# Interface mutations in an antibody Fv against the polycystin-1 PKD domain

The starting design was an antibody Fv modelled against the strands and connecting loops of a PKD domain from human polycystin-1. All structures were predicted, and every statement about binding rested on computed assessments of their interfaces, not on measurement. Residues were numbered sequentially along each chain; those labelled VH or VL belong to the antibody.

Target: GWLMVAASPNPAAVNTSVTLSAELAGGSGVVYTWSLEEGLSWETSEPFTTHSFPTPGLHLVTMTAGNPLGSANATVEVDVQVPVSGL

Starting design: VH: QVQLVQSGAEVKKPGSSVKVSCKASGYTSTYQYFSWVRQAPGQGLEYLGYIDIQYGHKNYNDKFKGRVTITADKSTSTAYMELSSLRSEDTAVYYCARIADTYENSGIYVWGQGTMVTVSS VL: DVVMTQSPLSLPVTLGQPASISCRSSQSLVSSNGTILLYWFQQRPGQSPRRLIYKGSNRDSGVPDRFSGSGSGTDFTLKISRVEAEDVGVYYCMQNYTSPYTFGQGTKLEIK

Computed backbone of the complex, before any changes:
Amino acid sequence: GWLMVAASPNPAAVNTSVTLSAELAGGSGVVYTWSLEEGLSWETSEPFTTHSFPTPGLHLVTMTAGNPLGSANATVEVDVQVPVSGL
Amino acid sequence: QVQLVQSGAEVKKPGSSVKVSCKASGYTSTYQYFSWVRQAPGQGLEYLGYIDIQYGHKNYNDKFKGRVTITADKSTSTAYMELSSLRSEDTAVYYCARIADTYENSGIYVWGQGTMVTVSS
Amino acid sequence: DVVMTQSPLSLPVTLGQPASISCRSSQSLVSSNGTILLYWFQQRPGQSPRRLIYKGSNRDSGVPDRFSGSGSGTDFTLKISRVEAEDVGVYYCMQNYTSPYTFGQGTKLEIK
């Protein structure tokens, strides 16, 4: 059984949409909680969500998959950068 | 400068609902969170929850057991907090506040003027 | 929930003297990247709260340099080097390490 979280695109540009995806081997009635380091968290019933990061740097995202019988978590680092600019 | 302007004071009876608005004006980023914090008379601060106006992501303090609903209208930069099944202990000033995750605007950084909600029979 | 405990709860101070407010959290507020997720707010009588310190020790724009924040882990301090009349109010620490955000009970600063 697997519990994983992925981010795409990664690296990502500041202020652009990043899709966070959960993969797990099984479970019923699963609620997904997506947590950022600054106390921001939200729940989805789907194993995916979308977020934009306004600051450059490494952002740790924790995904917790849970139901009344238990929970488990996984993390991903999202590498957020400012795109190179010029002409 | 970002400014948050809230709707006016309200007097409500127990068992009813109240909906407080918070409009953001001034220079803002494209990615914004609104949070709600209340303060009962002579008491400290209590966090209610937040909304991400871009994606609609929300989180509520479990203490309110589904009585709080936070929504937003992206087109008007306005957030709303509705508290249902009002009780006398819900008498408080309700503040909206902006949350940011930039280094300088991290956490709660700007507060509205507050909205007094009085629940009395 | 993370419990935030402030001391003292009441702080009478003579003008021009230093003041120090302690805040303790029930768990570490230091993120995996070393960021301190602890904030200080000032609420003057009849006004909304105003942020003073973000991320443990950083003064907000327009906050006088007589205010300073320090600490790490679970123990944090707000200091005012020389209290002025305009500093009267209630001071709160807050954590945003995890949801829900939680505040200390507040410290009421008064001029003696």
């Amino acid at each position: 059984g697997w519990l994983m979280v992925a981010a795409s695109p990664n690296p990502a540009a500041v202020n652009t949409s990043v899709t966070l995806s959960a993969e797990l081997a099984g479970g019923s009635g699963v609620v997904y909680t997506w947590s950022l380091e600054e106390g921001l968290s939200w729940e989805t019933s789907e194993p995916f969500t979308t977020h934009s990061f306004p600051t450059p740097g490494l952002h740790l995202v924790t995904m917790t998959a849970g139901n009344p019988l238990g929970s488990a978590n996984a993390t991903v680092e999202v590498d957020v950068q400012v795109p190179v600019s010029g002409l | 400068q970002v400014q948050l302007v809230q709707s006016g004071a309200e007097v409500k009876k127990p068992g009813s609902s109240v909906k407080v608005s918070c409009k953001a004006s001034g220079y803002t980023s494209t990615y914004q969170y609104f949070s709600w914090v209340r303060q009962a008379p002579g008491q400290g601060l209590e966090y209610l929850g937040y909304i991400d106006i871009q994606y609609g992501h929300k989180n509520y303090n479990d203490k309110f057991k589904g009585r709080v609903t936070i929504t937003a209208d992206k087109s008007t930069s306005t957030a709303y907090m509705e508290l249902s099944s009002l009780r006398s202990e819900d008498t408080a000033v309700y503040y909206c506040a902006r949350i940011a995750d930039t280094y300088e605007n991290s956490g709660i950084y700007v507060w509205g003027q507050g909205t007094m909600v009085t629940v009395s029979s | 929930d993370v419990v935030m405990t402030q001391s003292p709860l009441s702080l009478p101070v003579t003008l021009g003297q230093p003041a120090s407010i302690s805040c303790r959290s029930s768990q570490s507020l230091v993120s995996s990247n070393g960021t301190i997720l602890l904030y200080w707010f000032q609420q003057r009588p009849g006004q909304s709260p105003r942020r003073l310190i973000y991320k443990g020790s950083n003064r907000d724009s327009g906050v006088p340099d007589r205010f300073s924040g320090s600490g790490s882990g679970t123990d944090f301090t707000l200091k005012i080097s020389r209290v002025e009349a305009e500093d009267v109010g209630v001071y709160y620490c807050m954590q945003n390490y995890t949801s829900p955000y939680t505040f200390g009970q507040g410290t009421k600063l008064e001029i003696k």

VH Y33, Y50 and I99 gathered around target L40, while VH Y50 and N59 hydrogen-bonded to the backbone of target S41. VH Y55 lay against target T50, H51 and S52, and CDR-H3 reached target P54 and T55. VL engaged target E37, E38 and G39. Each mutant was compared with the parent sequence, the best design up to that point.

## VH Y50L, H57M and K58M; VL Y97Q

VH Y50 had contacted target L40 and S41, and VH H57 target W42, T49 and T50; VH K58 and VL Y97 were peripheral. The mutant underperformed in silico and was discarded. It could not be placed reliably, so no contact or single mutation could be blamed.

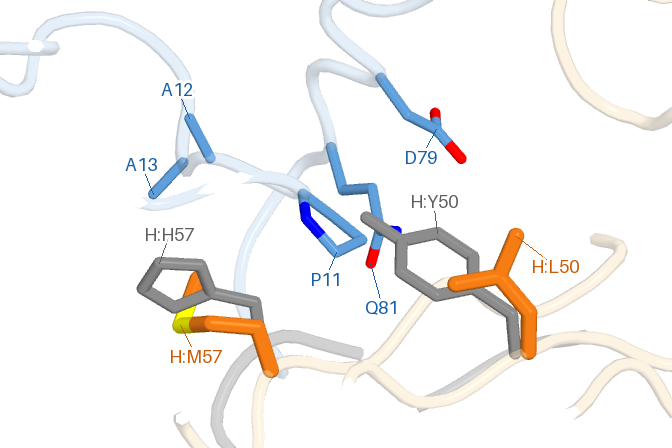
VH H57M and Y50L near target P11, A12 and D79, with the parent overlaid on the new pose (old side chains gray, new orange, target blue). Throughout, dashed lines are the polar contacts of just the one model drawn; some don't hold up in repeat predictions, and the text doesn't count them.

## VH H57N and D101L; VL S31Y and S99M

VH H57 had hydrogen-bonded to target T49 and T50, and VH D101 had met target P54 and T55, whereas both VL serines only grazed the surface. This mutant was predicted to bind more tightly and became the parent sequence. VH N57 kept the histidine's hydrogen bonds and added one to target W42. VH L101 reached target E38 and L40, and VL Y31 engaged target L36 and E37. Replacing a carboxylate with leucine plausibly suited this partly acidic, partly hydrophobic patch, although the mutations were not separated.

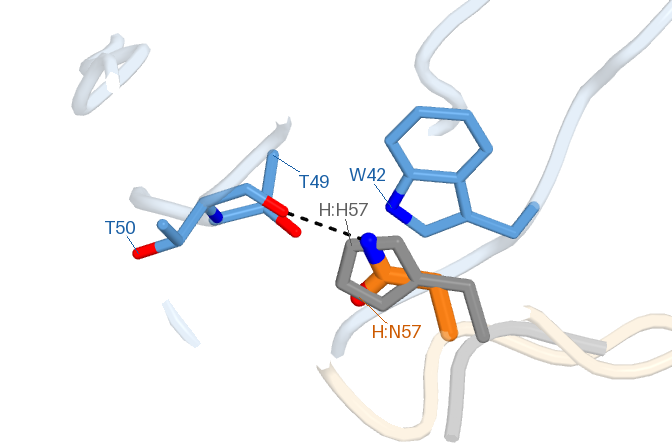
VH H57N with target W42, T49 and T50.

## VH Y103K

VH Y103, in CDR-H3, had made no stable contact with the target. Lysine produced a large predicted loss and was not retained. The pose became uncertain, leaving the cause unexplained.

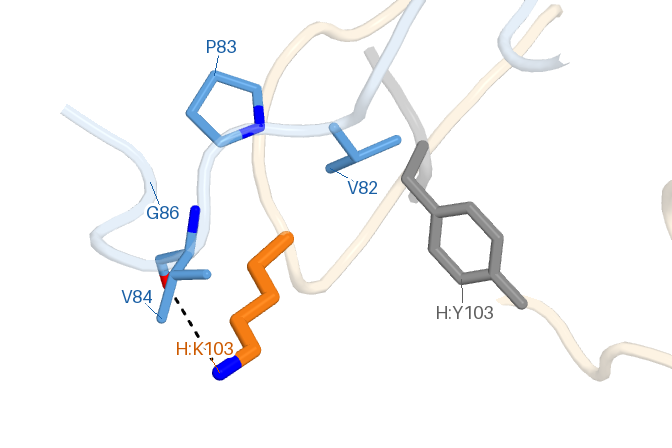
VH Y103K near target V82, P83 and V84, with the parent overlaid on the new pose.

## VH Y50I

VH Y50 had rested on target L40 while hydrogen-bonding to the target S41 backbone. The mutant scored below the parent sequence and was dropped. Isoleucine touched target E38 and L40, but the Fv shifted and VH Y55 lost contacts. Hydrophobic bulk apparently could not replace the tyrosine's ring and hydroxyl.

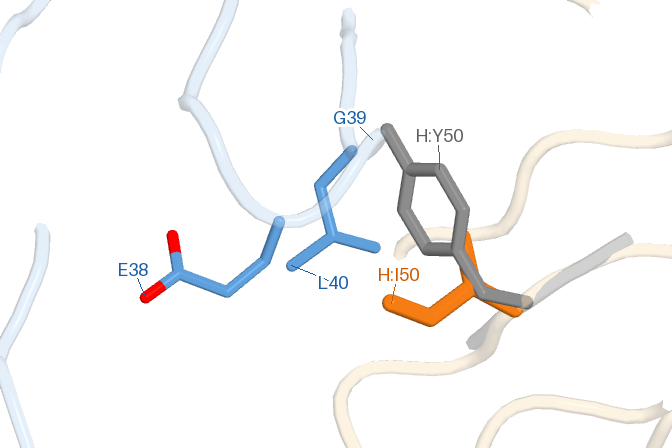
VH Y50I with target E38, G39 and L40, the parent superimposed on the new pose.

## VH D52E and S106G; VL N96S

VH D52 had brushed target H51, VH S106 had lacked a regular partner, and VL N96 now only skimmed target E38 and G39. Together the mutations gave a predicted gain and were carried forward. VL S96 hydrogen-bonded to target E38 and the G39 backbone, and target E38 also gained bonds from VL Y39 and the VH G107 backbone. The smaller residues may have let its carboxylate settle among these donors, though no one mutation could be credited.

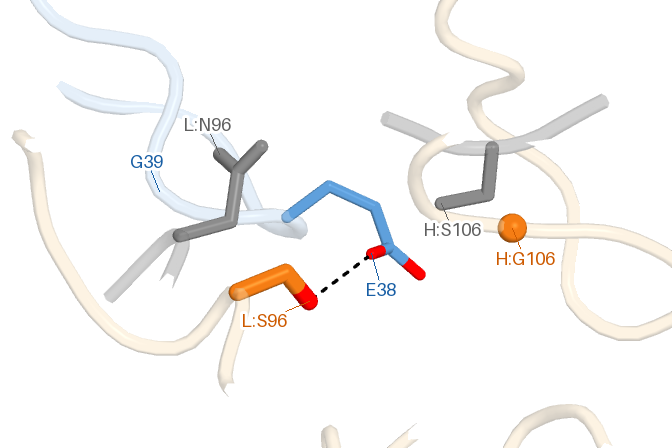
VL N96S and VH S106G beside target E38 and G39.

## VH Y55H and L101Y; VL Y31S and S96D

VH Y55 had lain on target T50 and H51, VH L101 on target E38 and L40, and VL Y31 on target E37; VL S96 had bonded to target E38 and G39. Predicted to bind far more weakly, the mutant was rejected. No dependable pose emerged. Repulsion between VL D96 and target E38 was one possible cause among several.

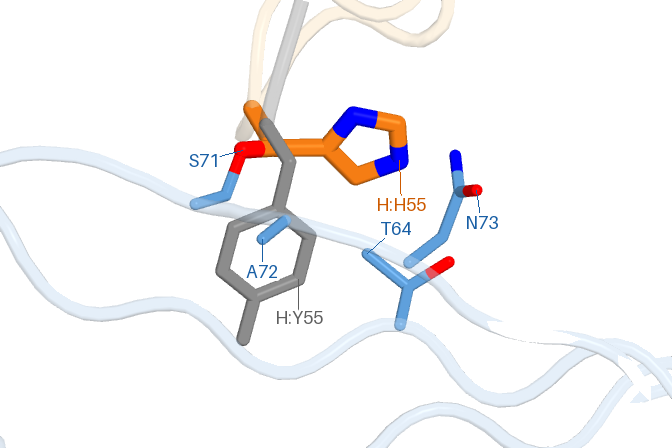
VH Y55H near target T64, S71 and N73, with the parent overlaid on the new pose.

## VH T102L

VH T102 had sat against target T55. The mutant scored far below the parent sequence, so threonine stayed. In a shifted pose, leucine met target E38, and VH Y50 and L101 both lost target L40. The larger side chain probably did not fit the threonine's site.

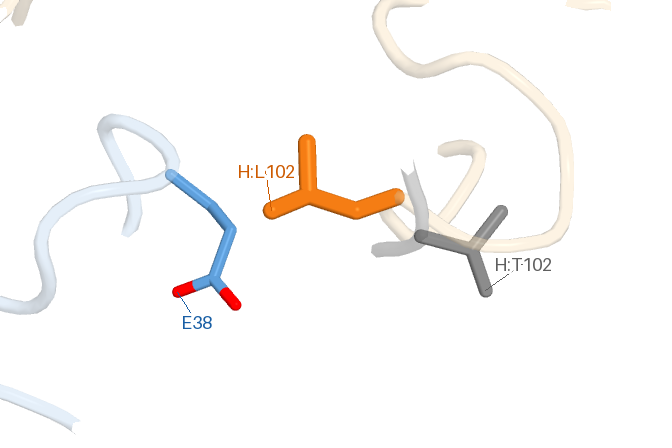
VH T102L with target E38, the parent superimposed on the new pose.

## VH Y50H, Q54Y and T102L; VL Y97N

VH Y50 had engaged target L40 and S41, and VH T102 target T55; VH Q54 and VL Y97 had made little or no contact. A large predicted loss ruled out the combination. VH H50 kept the bond to target S41 but left L40, and VH L102 moved onto target E37 and E38. VH L101 lost the same contacts as with T102L alone, suggesting that this mutation contributed.

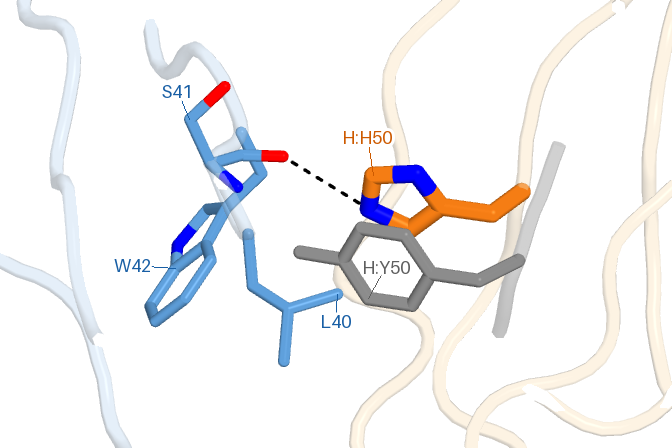
VH Y50H with target L40, S41 and W42.

## VH S29D

VH S29, in CDR-H1, had no persistent partner on the target. The mutant outperformed the parent sequence in silico and replaced it. Aspartate made no lasting contact either, so the contacts did not explain the gain.

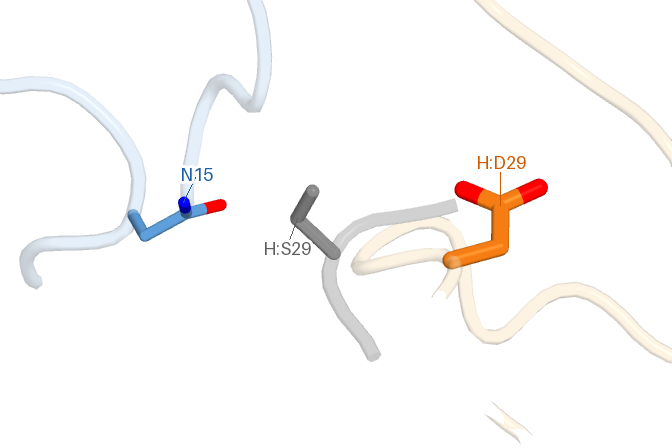
VH S29D with target N15.

## VH Y33I and Y55E; VL Y97V and T98Q

VH Y33 had touched target L40, and VH Y55 target T50, H51 and S52; both VL residues had grazed target G39. Predicted binding was essentially unchanged, and the parent sequence was kept. VH I33 still met target L40, and VH E55 added hydrogen bonds to target S17 and T50. Packing lost by VH I99 and L101 may have offset these bonds.

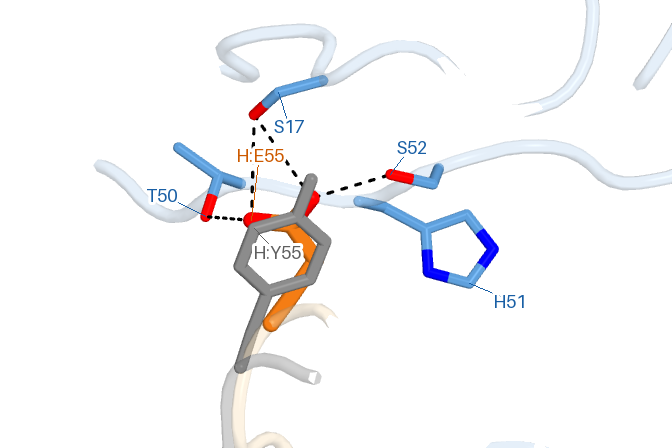
VH Y55E with target S17, T50, H51 and S52.

## VL Y31L

The ring of VL Y31 had leaned on target E37. The leucine mutant was predicted to bind more weakly and was set aside. Leucine found no stable contact, and VL L37 lost target E38, suggesting that this position needed the tyrosine's reach.

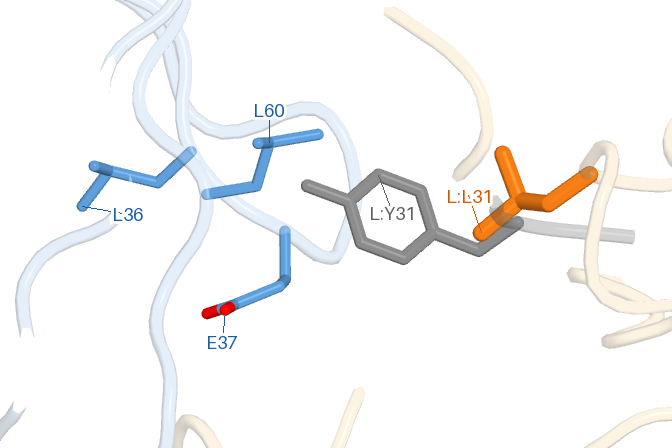
VL Y31L with target L36, E37 and L60.

## VH Y103K in a later parent sequence

VH Y103 still lacked a consistent target contact when the mutation recurred. It brought a slight predicted gain and was adopted. Lysine merely brushed target T55, and VH I99 lost target L40, which offered no clear explanation. Given the earlier large loss, the effect seemed to depend on the surrounding sequence.

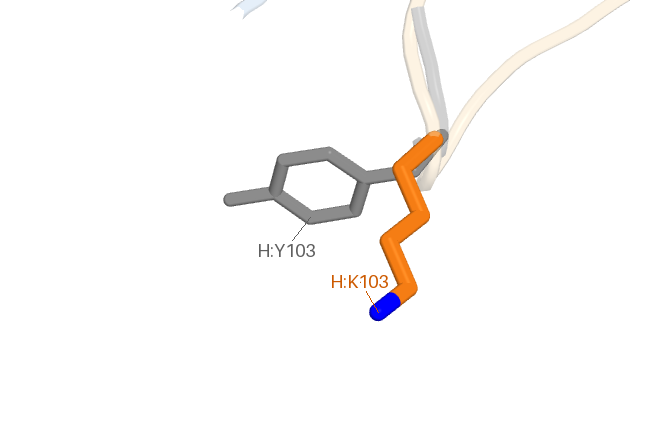
VH Y103K, with no target residue close enough to be drawn.

## VH Y55E

VH Y55 had covered target T50, H51 and S52, hydrogen-bonding to S52. The mutant scored slightly above the parent sequence and succeeded it. Glutamate bonded to target S17, T50 and S52 while still lying against T50 and H51. Its carboxylate probably suited this cluster of hydroxyl groups.

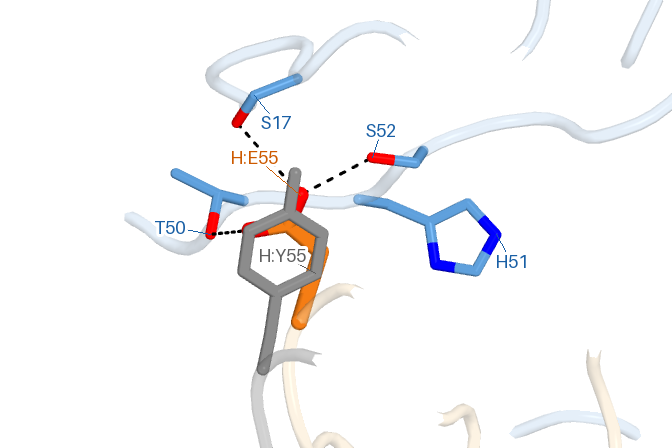
VH Y55E beside target S17, T50, H51 and S52.

## VH Q32V

VH Q32 had bonded to the backbone of target S52 and touched P54. The mutant scored about level with the parent sequence and was not adopted. Valine kept the contact with target P54 but not the hydrogen bond, which therefore appeared dispensable.

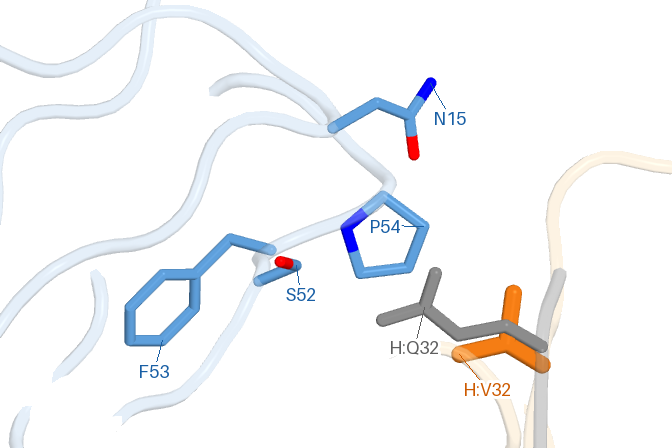
VH Q32V with target N15, S52, F53 and P54.

## The resulting design and the target's preferences

The best design combined VH S29D, D52E, Y55E, H57N, D101L, Y103K and S106G with VL S31Y, N96S and S99M. Its interface was modelled with confidence, and it was predicted to bind far more tightly than the starting design.

Final design: VH: QVQLVQSGAEVKKPGSSVKVSCKASGYTDTYQYFSWVRQAPGQGLEYLGYIEIQEGNKNYNDKFKGRVTITADKSTSTAYMELSSLRSEDTAVYYCARIALTKENGGIYVWGQGTMVTVSS VL: DVVMTQSPLSLPVTLGQPASISCRSSQSLVYSNGTILLYWFQQRPGQSPRRLIYKGSNRDSGVPDRFSGSGSGTDFTLKISRVEAEDVGVYYCMQSYTMPYTFGQGTKLEIK

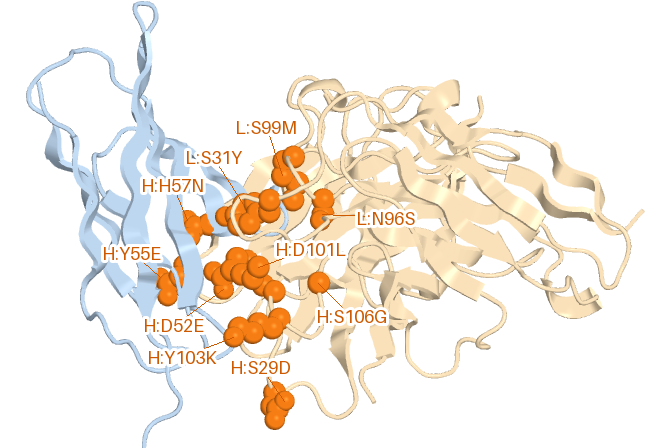
The whole final complex, with the target pale blue, the Fv pale orange and mutated side chains as orange spheres.

The predictions favored hydrophobic side chains around target L40, supplied by VH Y33, Y50, I99 and L101, with VH Y50 and N59 also bonding to the target S41 backbone. Around target E37 and E38 they favored the long aromatic side chain of VL Y31 and neutral hydrogen-bond donors, including VL S96 and Y39. Polar residues suited the rest of the site: VH E55 at the hydroxyls of target S17, T50 and S52, and VH N57 at target W42 and T50. Support for VH N57, VH L101 and VL S96 came only from combined mutations, and the gains from VH D29 and K103 remained unexplained.

The predictions disfavored aliphatic replacements for VH Y50 or VL Y31, leucine in place of VH T102 at target T55 and, less certainly, an acidic side chain facing target E38.